A proline in a helix, just after two aspartates in a loop, marks the site where a nanobody meets its target, a UspA domain-containing protein from Deinococcus.

Target sequence: MLKTVLVPVDDDPCSEHCVQYAFDLARLLGSQVVILHVATCADGLDRGKTILERLGHGGRFPARMLLIQHPSVPEAVLKVIEKHKADLLLLGRCAGDAFTVREGIREKLLEQSPIPVQVVPIQMKTRPSYLDRFQTGV

Starting nanobody (the binder): DVQLVESGGGVVQPGGSLRLSCVASGYTVSRLFVGWYRQAPGKEREKVAHIFSDGYKSYADSAKGRFTISRDESKNTVYLQMNSLRPEDTAAYYCRAYVFRTYADYWGQGTLVTVSS

Co-folded model of the target and the binder:
């Protein structure tokens, strides 16, 4: 059964939603939650610390907080899965989530994860129009 | 439902300034996450600046020191003050709002910023 739920995070509200979902799920299953931020360079470590502190604010649900410096976010997540024996990977689905939608990170993790991946959906009320604008206008 | 209307885009010379506005309706702006994003031709959309409902702000590295996000609750508006503009800031700029309680993500139609000599 699921013992460890891994939640990669950034400063997007989709991360806060995923963390709340992970805690709700972990309470039902008796699982541990690992909240991970990957800083892609040393300059990002202070920002990453702030992200993790904000998501742990209130302290209602104890979680293991991991801050890792690694140039590749997907590779770092896969390494944490192995090292920490994660059983479930939770990813958010929103257009502004730099971690899970930018540069195909979600697609790479869905393709390469050795464990189940659950995508936590959101309601998209309006679609960004930037593809239409740039496809027709160059 | 939340509606977002951006304004303030235009053509400006390098070193110039612009102030973008995102007027929200249908929800109180102080209860929203609001973010500015941009997309240049042929590039992926990228974060510019975020403001969370509690007032926490964060900026992309390219925006730090030049851009300021702020909120005016009396006008239900979020601003992006862009100073010291450069040609690489040329893009369509989009306002985004997120309602945590309903898990709803909203986008404006965008406003075009062109920085050229």
């Amino acid at each position: 059964m699921l013992k460890t739920v891994l939640v990669p995070v950034d400063d997007d509200p989709c991360s806060e939603h995923c963390v709340q979902y992970a805690f709700d799920l972990a309470r039902l299953l008796g699982s541990q939650v690992v909240i991970l931020h990957v800083a892609t360079c040393a300059d990002g470590l202070d920002r990453g610390k702030t992200i993790l502190e904000r998501l742990g604010h209130g302290g209602r649900f104890p979680a293991r907080m991991l801050l890792i410096q690694h140039p590749s976010v997907p590779e770092a997540v896969l390494k944490v899965i192995e090292k920490h024996k994660a059983d479930l990977l939770l990813l958010g689905r929103c257009a502004g989530d730099a971690f899970t939608v930018r540069e195909g990170i979600r697609e790479k993790l869905l393709e390469q994860s050795p464990i189940p991946v659950q995508v936590v959906p959101i309601q998209m009320k309006t679609r960004p129009s930037y593809l239409d604008r740039f496809q027709t206008g160059v | 439902d939340v509606q977002l209307v951006e304004s303030g885009g235009g053509v400006v010379q390098p070193g110039g300034s612009l102030r973008l506005s995102c007027v929200a309706s249908g929800y109180t702006v102080s209860r929203l996450f609001v973010g500015w994003y941009r997309q240049a031709p042929g590039k992926e959309r990228e974060k510019v600046a975020h403001i969370f409902s509690d007032g926490y702000k964060s900026y992309a590295d390219s925006a730090k020191g030049r851009f300021t996000i702020s909120r005016d609750e009396s006008k239900n508006t979020v601003y992006l003050q862009m100073n010291s503009l450069r040609p690489e800031d040329t893009a369509a700029y989009y306002c985004r709002a997120y309602v945590f309680r309903t898990y709803a993500d909203y986008w404006g139609q965008g406003t075009l910023v062109t920085v050229s000599s």

Every complex here is modelled, and every binding outcome is a prediction rather than a measurement. Residues are numbered sequentially along each chain, not by an antibody scheme. Each candidate is made from the baseline, the best design so far, and compared with it.

What do Y103F and D105S do in the binder's CDR3 loop? Tyr103 rests against the target's His17 and Ile122 and forms a backbone hydrogen bond with Gln123, while Asp105 pairs its backbone with the target's Gln123 and Lys125.

Result: Computed binding goes down, and the binder cannot be placed reliably. Both new residues could still make backbone bonds, so the lost hydroxyl or carboxylate may be responsible.

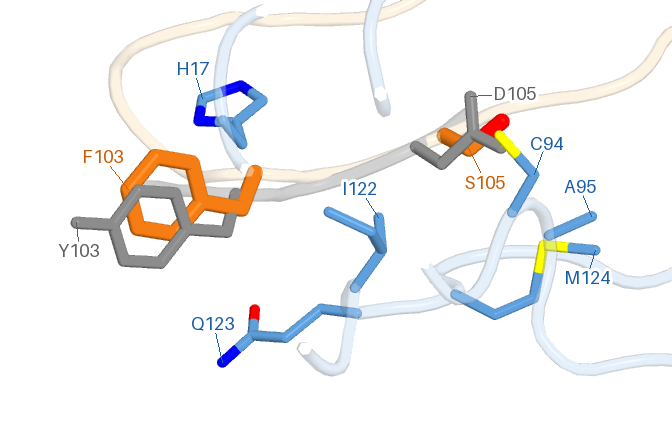
Y103F and D105S near the target's His17, Ile122 and Gln123, with old side chains gray, new ones orange and target residues blue. In every panel, a dashed line is a polar contact in that particular model; the text goes by what most predictions agree on, which may be fewer bonds.

How does the binder fare with F33L in CDR1 and F52V in CDR2? Both phenylalanines touch the target's proline, Pro13, and Phe52 also reaches its Asp11 and Arg54.

Result: This candidate is less likely to bind, by the model, and its position is uncertain. Aromatic faces stack well on proline, and smaller aliphatic groups probably cover it less fully.

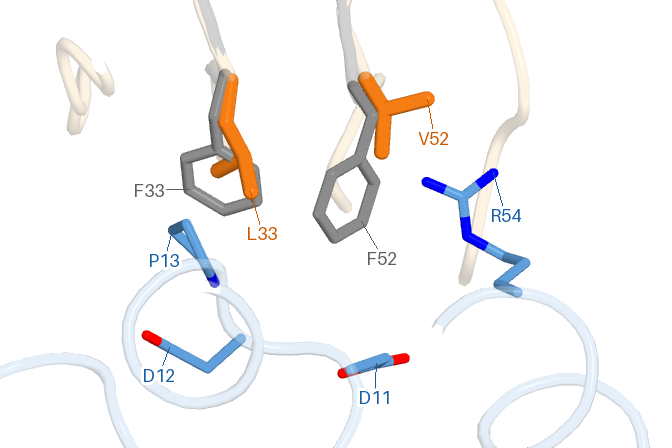
F33L and F52V overlaid on the baseline pose, by the target's Asp11, Pro13 and Arg54.

What if F52I is paired with Y56H in CDR2? Phe52 sits on the target's Asp11, Pro13 and Arg54, and Tyr56 lies along the target's helical Thr50 and Arg54.

Result: The modelled interaction gets weaker, with no dependable arrangement to inspect. Losing the ring at binder position 52 is again a plausible cause, though the histidine may share the blame.

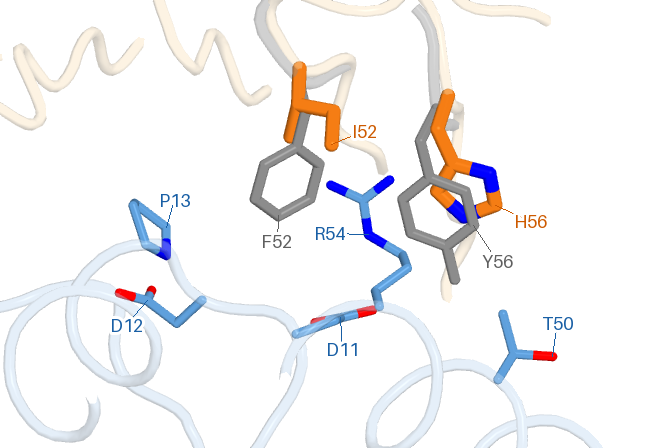
F52I and Y56H overlaid on the baseline pose, by the target's Pro13, Thr50 and Arg54.

What follows from Y103L with D105E? The binder's Tyr103 covers the target's His17 and Ile122, and both old residues bond to the backbone of the target loop carrying Gln123.

Result: The pair is expected to reduce affinity, and no trustworthy complex emerges. Both candidates that replace Tyr103 lose ground, which suggests that its ring and hydroxyl are useful, but both also alter binder position 105.

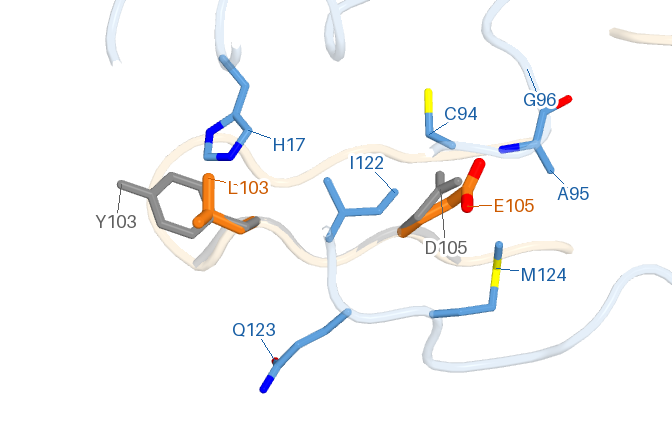
Y103L and D105E overlaid on the baseline pose, by the target's His17, Ile122 and Gln123.

What does F52W do alone, at the CDR2 position touching the target's Asp11, Pro13 and Arg54?

Result: Computed binding goes up, and F52W joins the baseline. Trp52 lies against the target's Asp12, Pro13 and Glu16, where the broader indole probably covers the helix better. In the binder's framework, Tyr94 gains contact with the target's Pro128 and a hydrogen bond to its Leu131 backbone, while Trp107 reaches the target's Arg127.

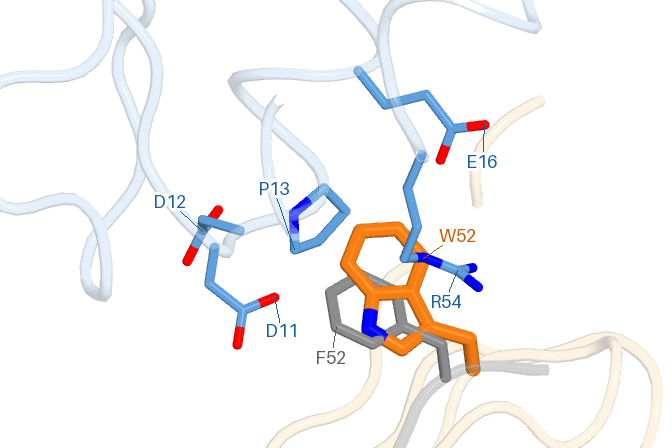
F52W beside the target's Asp11, Asp12, Pro13, Glu16 and Arg54.

Does T102G matter, at a CDR3 threonine that only grazes the target's Gln123?

Result: Computed binding is about level, so the baseline stands. Glycine brushes the same residue just as lightly, suggesting that the threonine side chain contributes little.

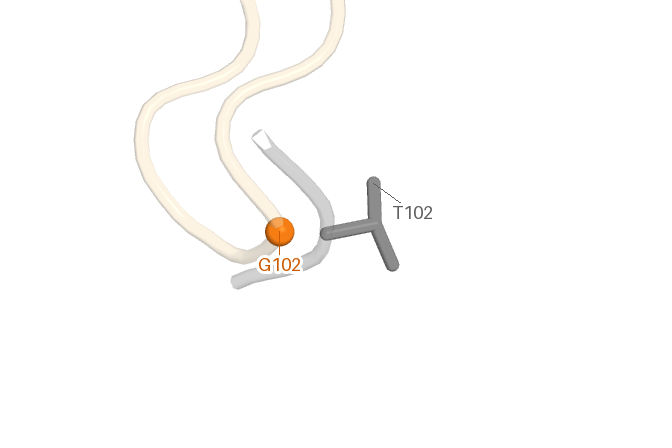
T102G, with no target residue close enough to draw.

How do Y56Q and S58T affect CDR2? Tyr56 leans on the target's Thr50 and Arg54, and Ser58 hydrogen-bonds to the target's Asp11.

Result: The candidate is about equal by the score and is not kept. Gln56 hydrogen-bonds to the target's Arg54, Thr58 both bonds to and touches its Asp11, and the binder's Tyr37 gains contact with the target's Gly96. These contacts may offset the lost ring.

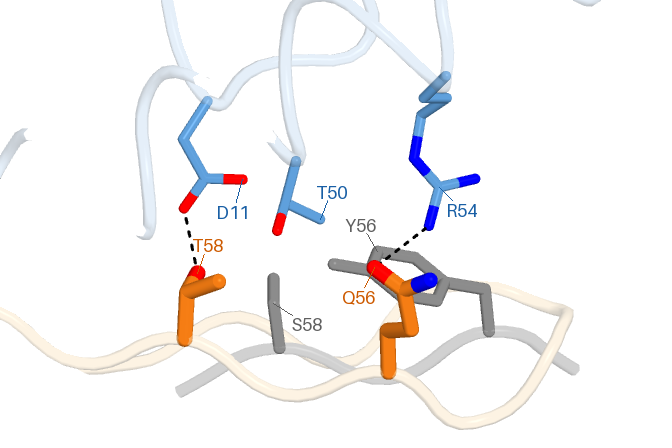
Y56Q and S58T near the target's Asp11, Thr50 and Arg54.

What happens with H50K in CDR2 and Y98N in CDR3? His50 touches the target's Asp11 and bonds to its backbone, while Tyr98 contacts the target's Pro13 and Ile122.

Result: The modelled interaction gets much weaker, and the binder finds no convincing placement. Polar asparagine probably suits that nonpolar patch poorly, and flexible lysine may not reproduce histidine's fit despite the acid nearby. The two effects cannot be separated.

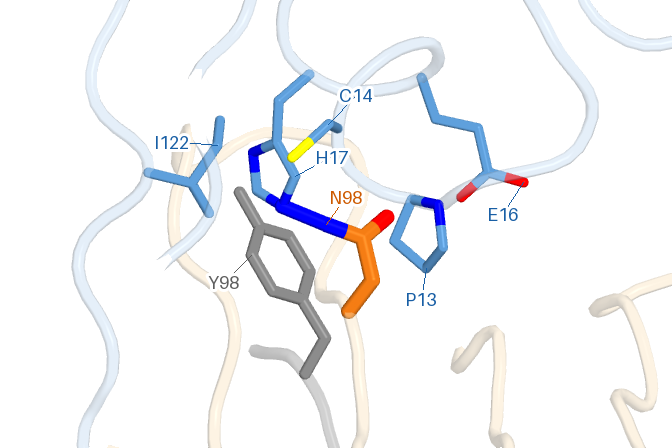
Y98N near the target's Pro13, His17 and Ile122.

What about Y98V with D105E in CDR3? Tyr98 meets the target's Pro13 and Ile122, and Asp105 bonds backbone to backbone with the target's Gln123 and Lys125.

Result: Computed binding goes up sharply, and both mutations enter the baseline. Val98 keeps the nonpolar contacts. Glu105 retains the backbone pairing, extends it to the target's Thr126, touches its Ile122 and bonds to its Ala95 backbone. The binder's Tyr103 now reaches the target's Pro13 and Glu16, hydrogen-bonding to the latter, perhaps because valine leaves it room. The earlier loss with Y103L and D105E therefore seems more likely to stem from the leucine.

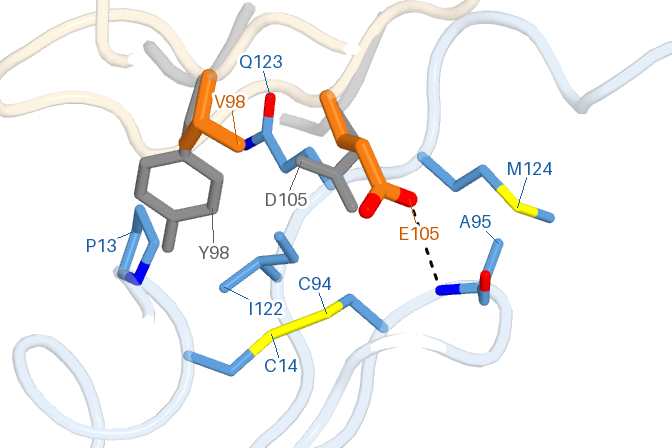
Y98V and D105E near the target's Pro13, Ala95, Ile122 and Gln123.

Where do W52Y and R96V lead? In this baseline Trp52 hydrogen-bonds to the target's Asp11 and covers Asp11 through Pro13, while Arg96 of CDR3 forms a salt bridge with the target's Asp12.

Result: The model finds this candidate far less likely to bind and cannot position it with confidence. Valine cannot supply the aspartate's charge partner, and tyrosine offers less surface than tryptophan, so either could account for the drop.

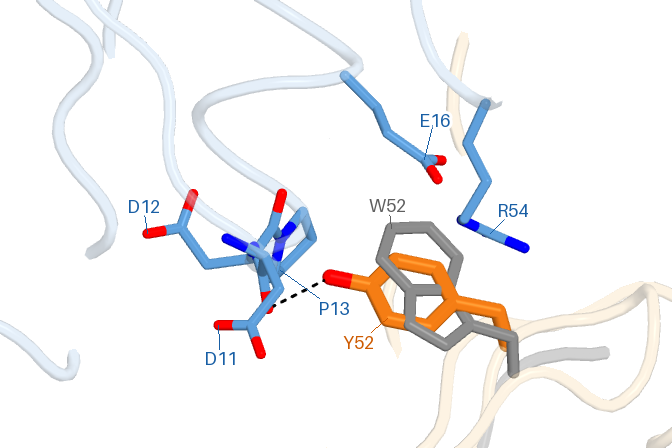
W52Y beside the target's Asp11, Asp12 and Pro13.

What is the effect of Y56F with S58G? The binder's Tyr56 rests on the target's Thr50 and Arg54, and Ser58 bonds to the target's Asp11.

Result: Predicted affinity hardly moves, and the baseline is retained. Phe56 keeps the same partners, so the tyrosine hydroxyl looks dispensable. Gly58 has no lasting contact, and the binder's Glu105 loses its bond to the target's Ala95, at no evident net cost.

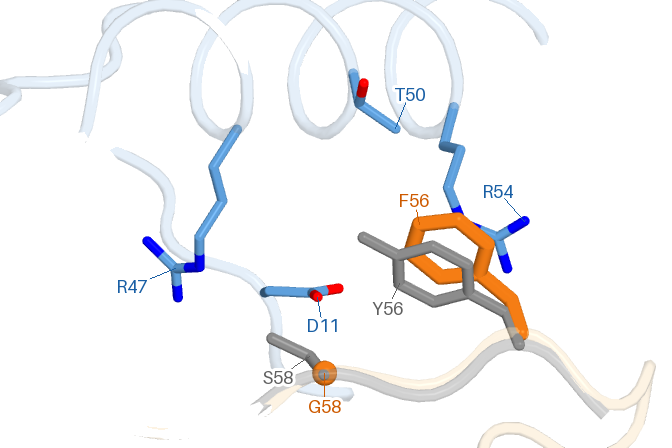
Y56F and S58G near the target's Asp11, Thr50 and Arg54.

Does R31S make a difference, at a CDR1 arginine with no consistent target partner?

Result: The modelled interaction is essentially unchanged, and the mutation is left behind. Serine likewise makes no lasting contact, which probably explains the tolerance, although the binder's Ala92 loses touch with the target's Phe134.

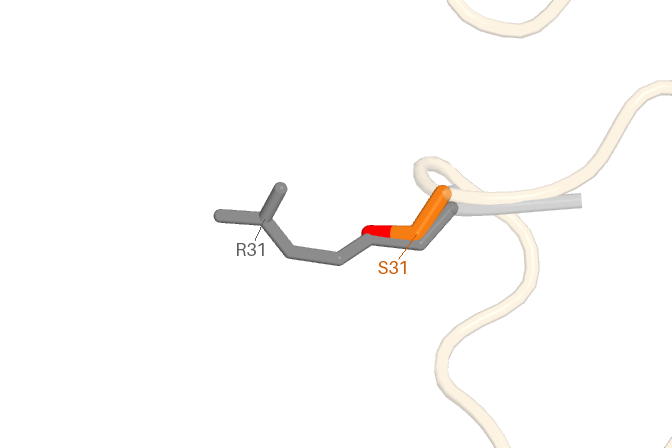
R31S, with no target residue near enough to show.

What happens when V98Y restores tyrosine where the binder's Val98 meets the target's Pro13 and Ile122?

Result: The candidate is inferior by the score. Tyr98 touches the same residues, but the binder's Trp52 loses its hold on the target's Asp11, and Tyr103 leaves the target's Pro13. New contacts with the target's Met124, Tyr130 and Phe134 do not compensate. This reversal isolates a benefit of valine, probably that it lets neighbouring rings settle.

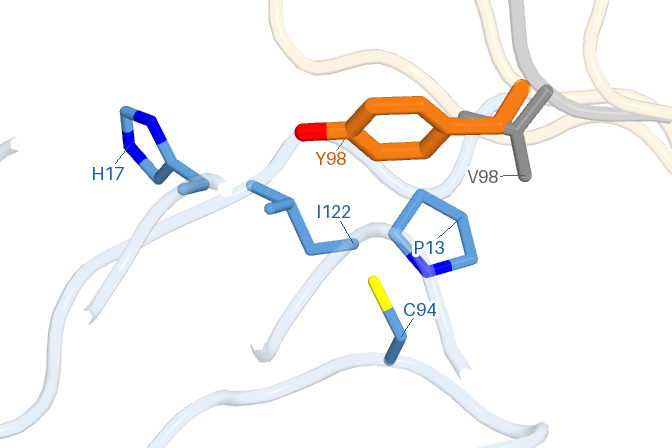
V98Y near the target's Pro13, His17 and Ile122.

How does E105F fare? The binder's Glu105 touches the target's Ile122 and bonds to the backbone of its Ala95, Gln123, Lys125 and Thr126.

Result: Computed binding goes down steeply, leaving no reliable picture of the complex. A bulky nonpolar ring may disrupt the close backbone pairing that a flexible, polar glutamate allows.

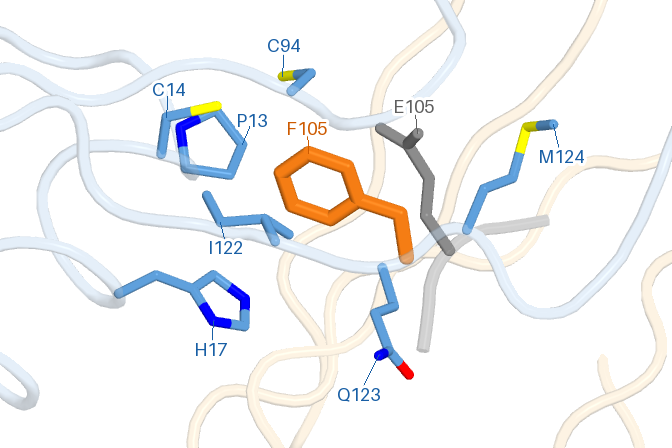
E105F near the target's Ile122, Gln123 and Met124.

What does V98A do, shortening the binder side chain that contacts the target's Pro13 and Ile122?

Result: It is expected to reduce affinity greatly. Ala98 still touches Pro13 but no longer reaches Ile122. Despite some new contacts elsewhere, the binder's Trp52 loses its bond to the target's Asp11, and Tyr103 loses both its contact with the target's Pro13 and its bond to Glu16. Alanine seems to underfill a space that tyrosine crowds.

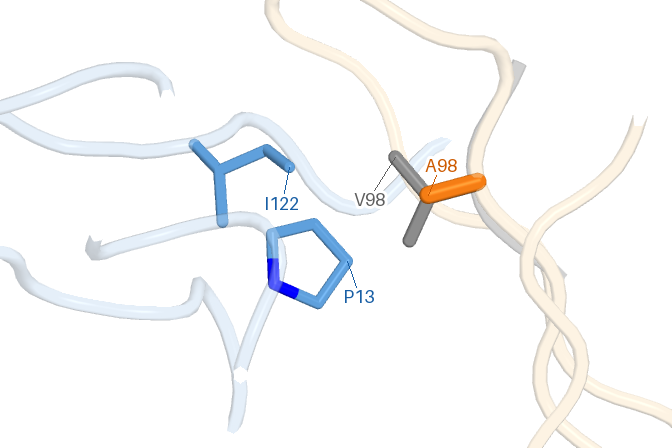
V98A beside the target's Pro13 and Ile122.

What comes of K57I with S58G in CDR2? Lys57 has no stable target contact, and Ser58 hydrogen-bonds to the target's Asp11.

Result: This candidate is superior by the score and becomes the baseline. Neither new residue holds on to the target. The binder's Lys47 gains a bond to the target's Asp11 backbone, and Ala92 loses contact with the target's Phe134. These contacts do not clearly explain the gain, and neither mutation is tested alone.

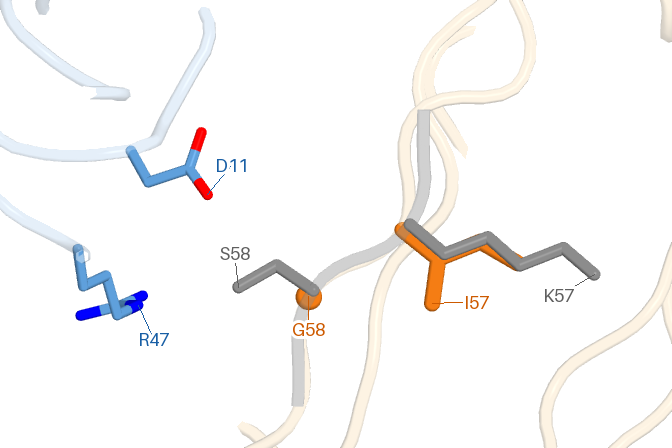
K57I and S58G near the target's Asp11 and Arg47.

The best design overall carries F52W, K57I, S58G, Y98V and D105E, and its computed binding is far above that of the start.

Final sequence: DVQLVESGGGVVQPGGSLRLSCVASGYTVSRLFVGWYRQAPGKEREKVAHIWSDGYIGYADSAKGRFTISRDESKNTVYLQMNSLRPEDTAAYYCRAVVFRTYAEYWGQGTLVTVSS

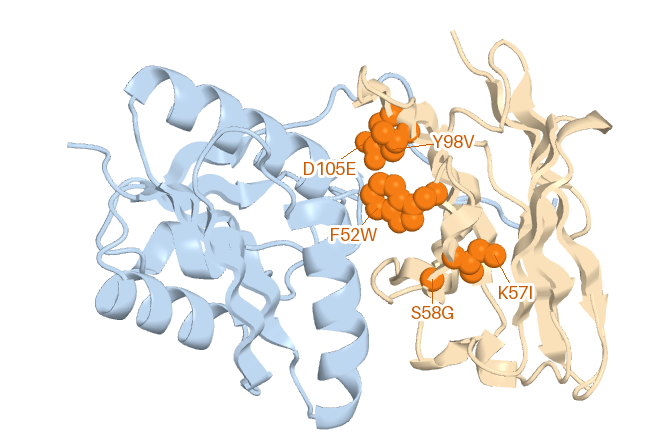
The whole final complex, with the target pale blue, the binder pale orange and the mutated side chains as orange spheres.

The predictions favor a binder that closely covers the target's Pro13 and Ile122. The clearest preferences are tryptophan at binder position 52 and a medium-sized nonpolar residue, valine, at 98. Alongside them, the binder's Phe33 and Tyr103 appear worth keeping, as do His50 and Arg96, which engage the target's Asp11 and Asp12, though these are only changed in pairs. Glutamate suits binder position 105, where CDR3 pairs with the target's backbone from Gln123 to Thr126.

Binder positions 31, 56, 58 and 102 are more forgiving, and isoleucine at 57 with glycine at 58 is favored as a pair. The predictions argue against alanine or tyrosine at 98, phenylalanine at 105, and combinations that remove the rings around the target's Pro13 or the salt bridge to its Asp12.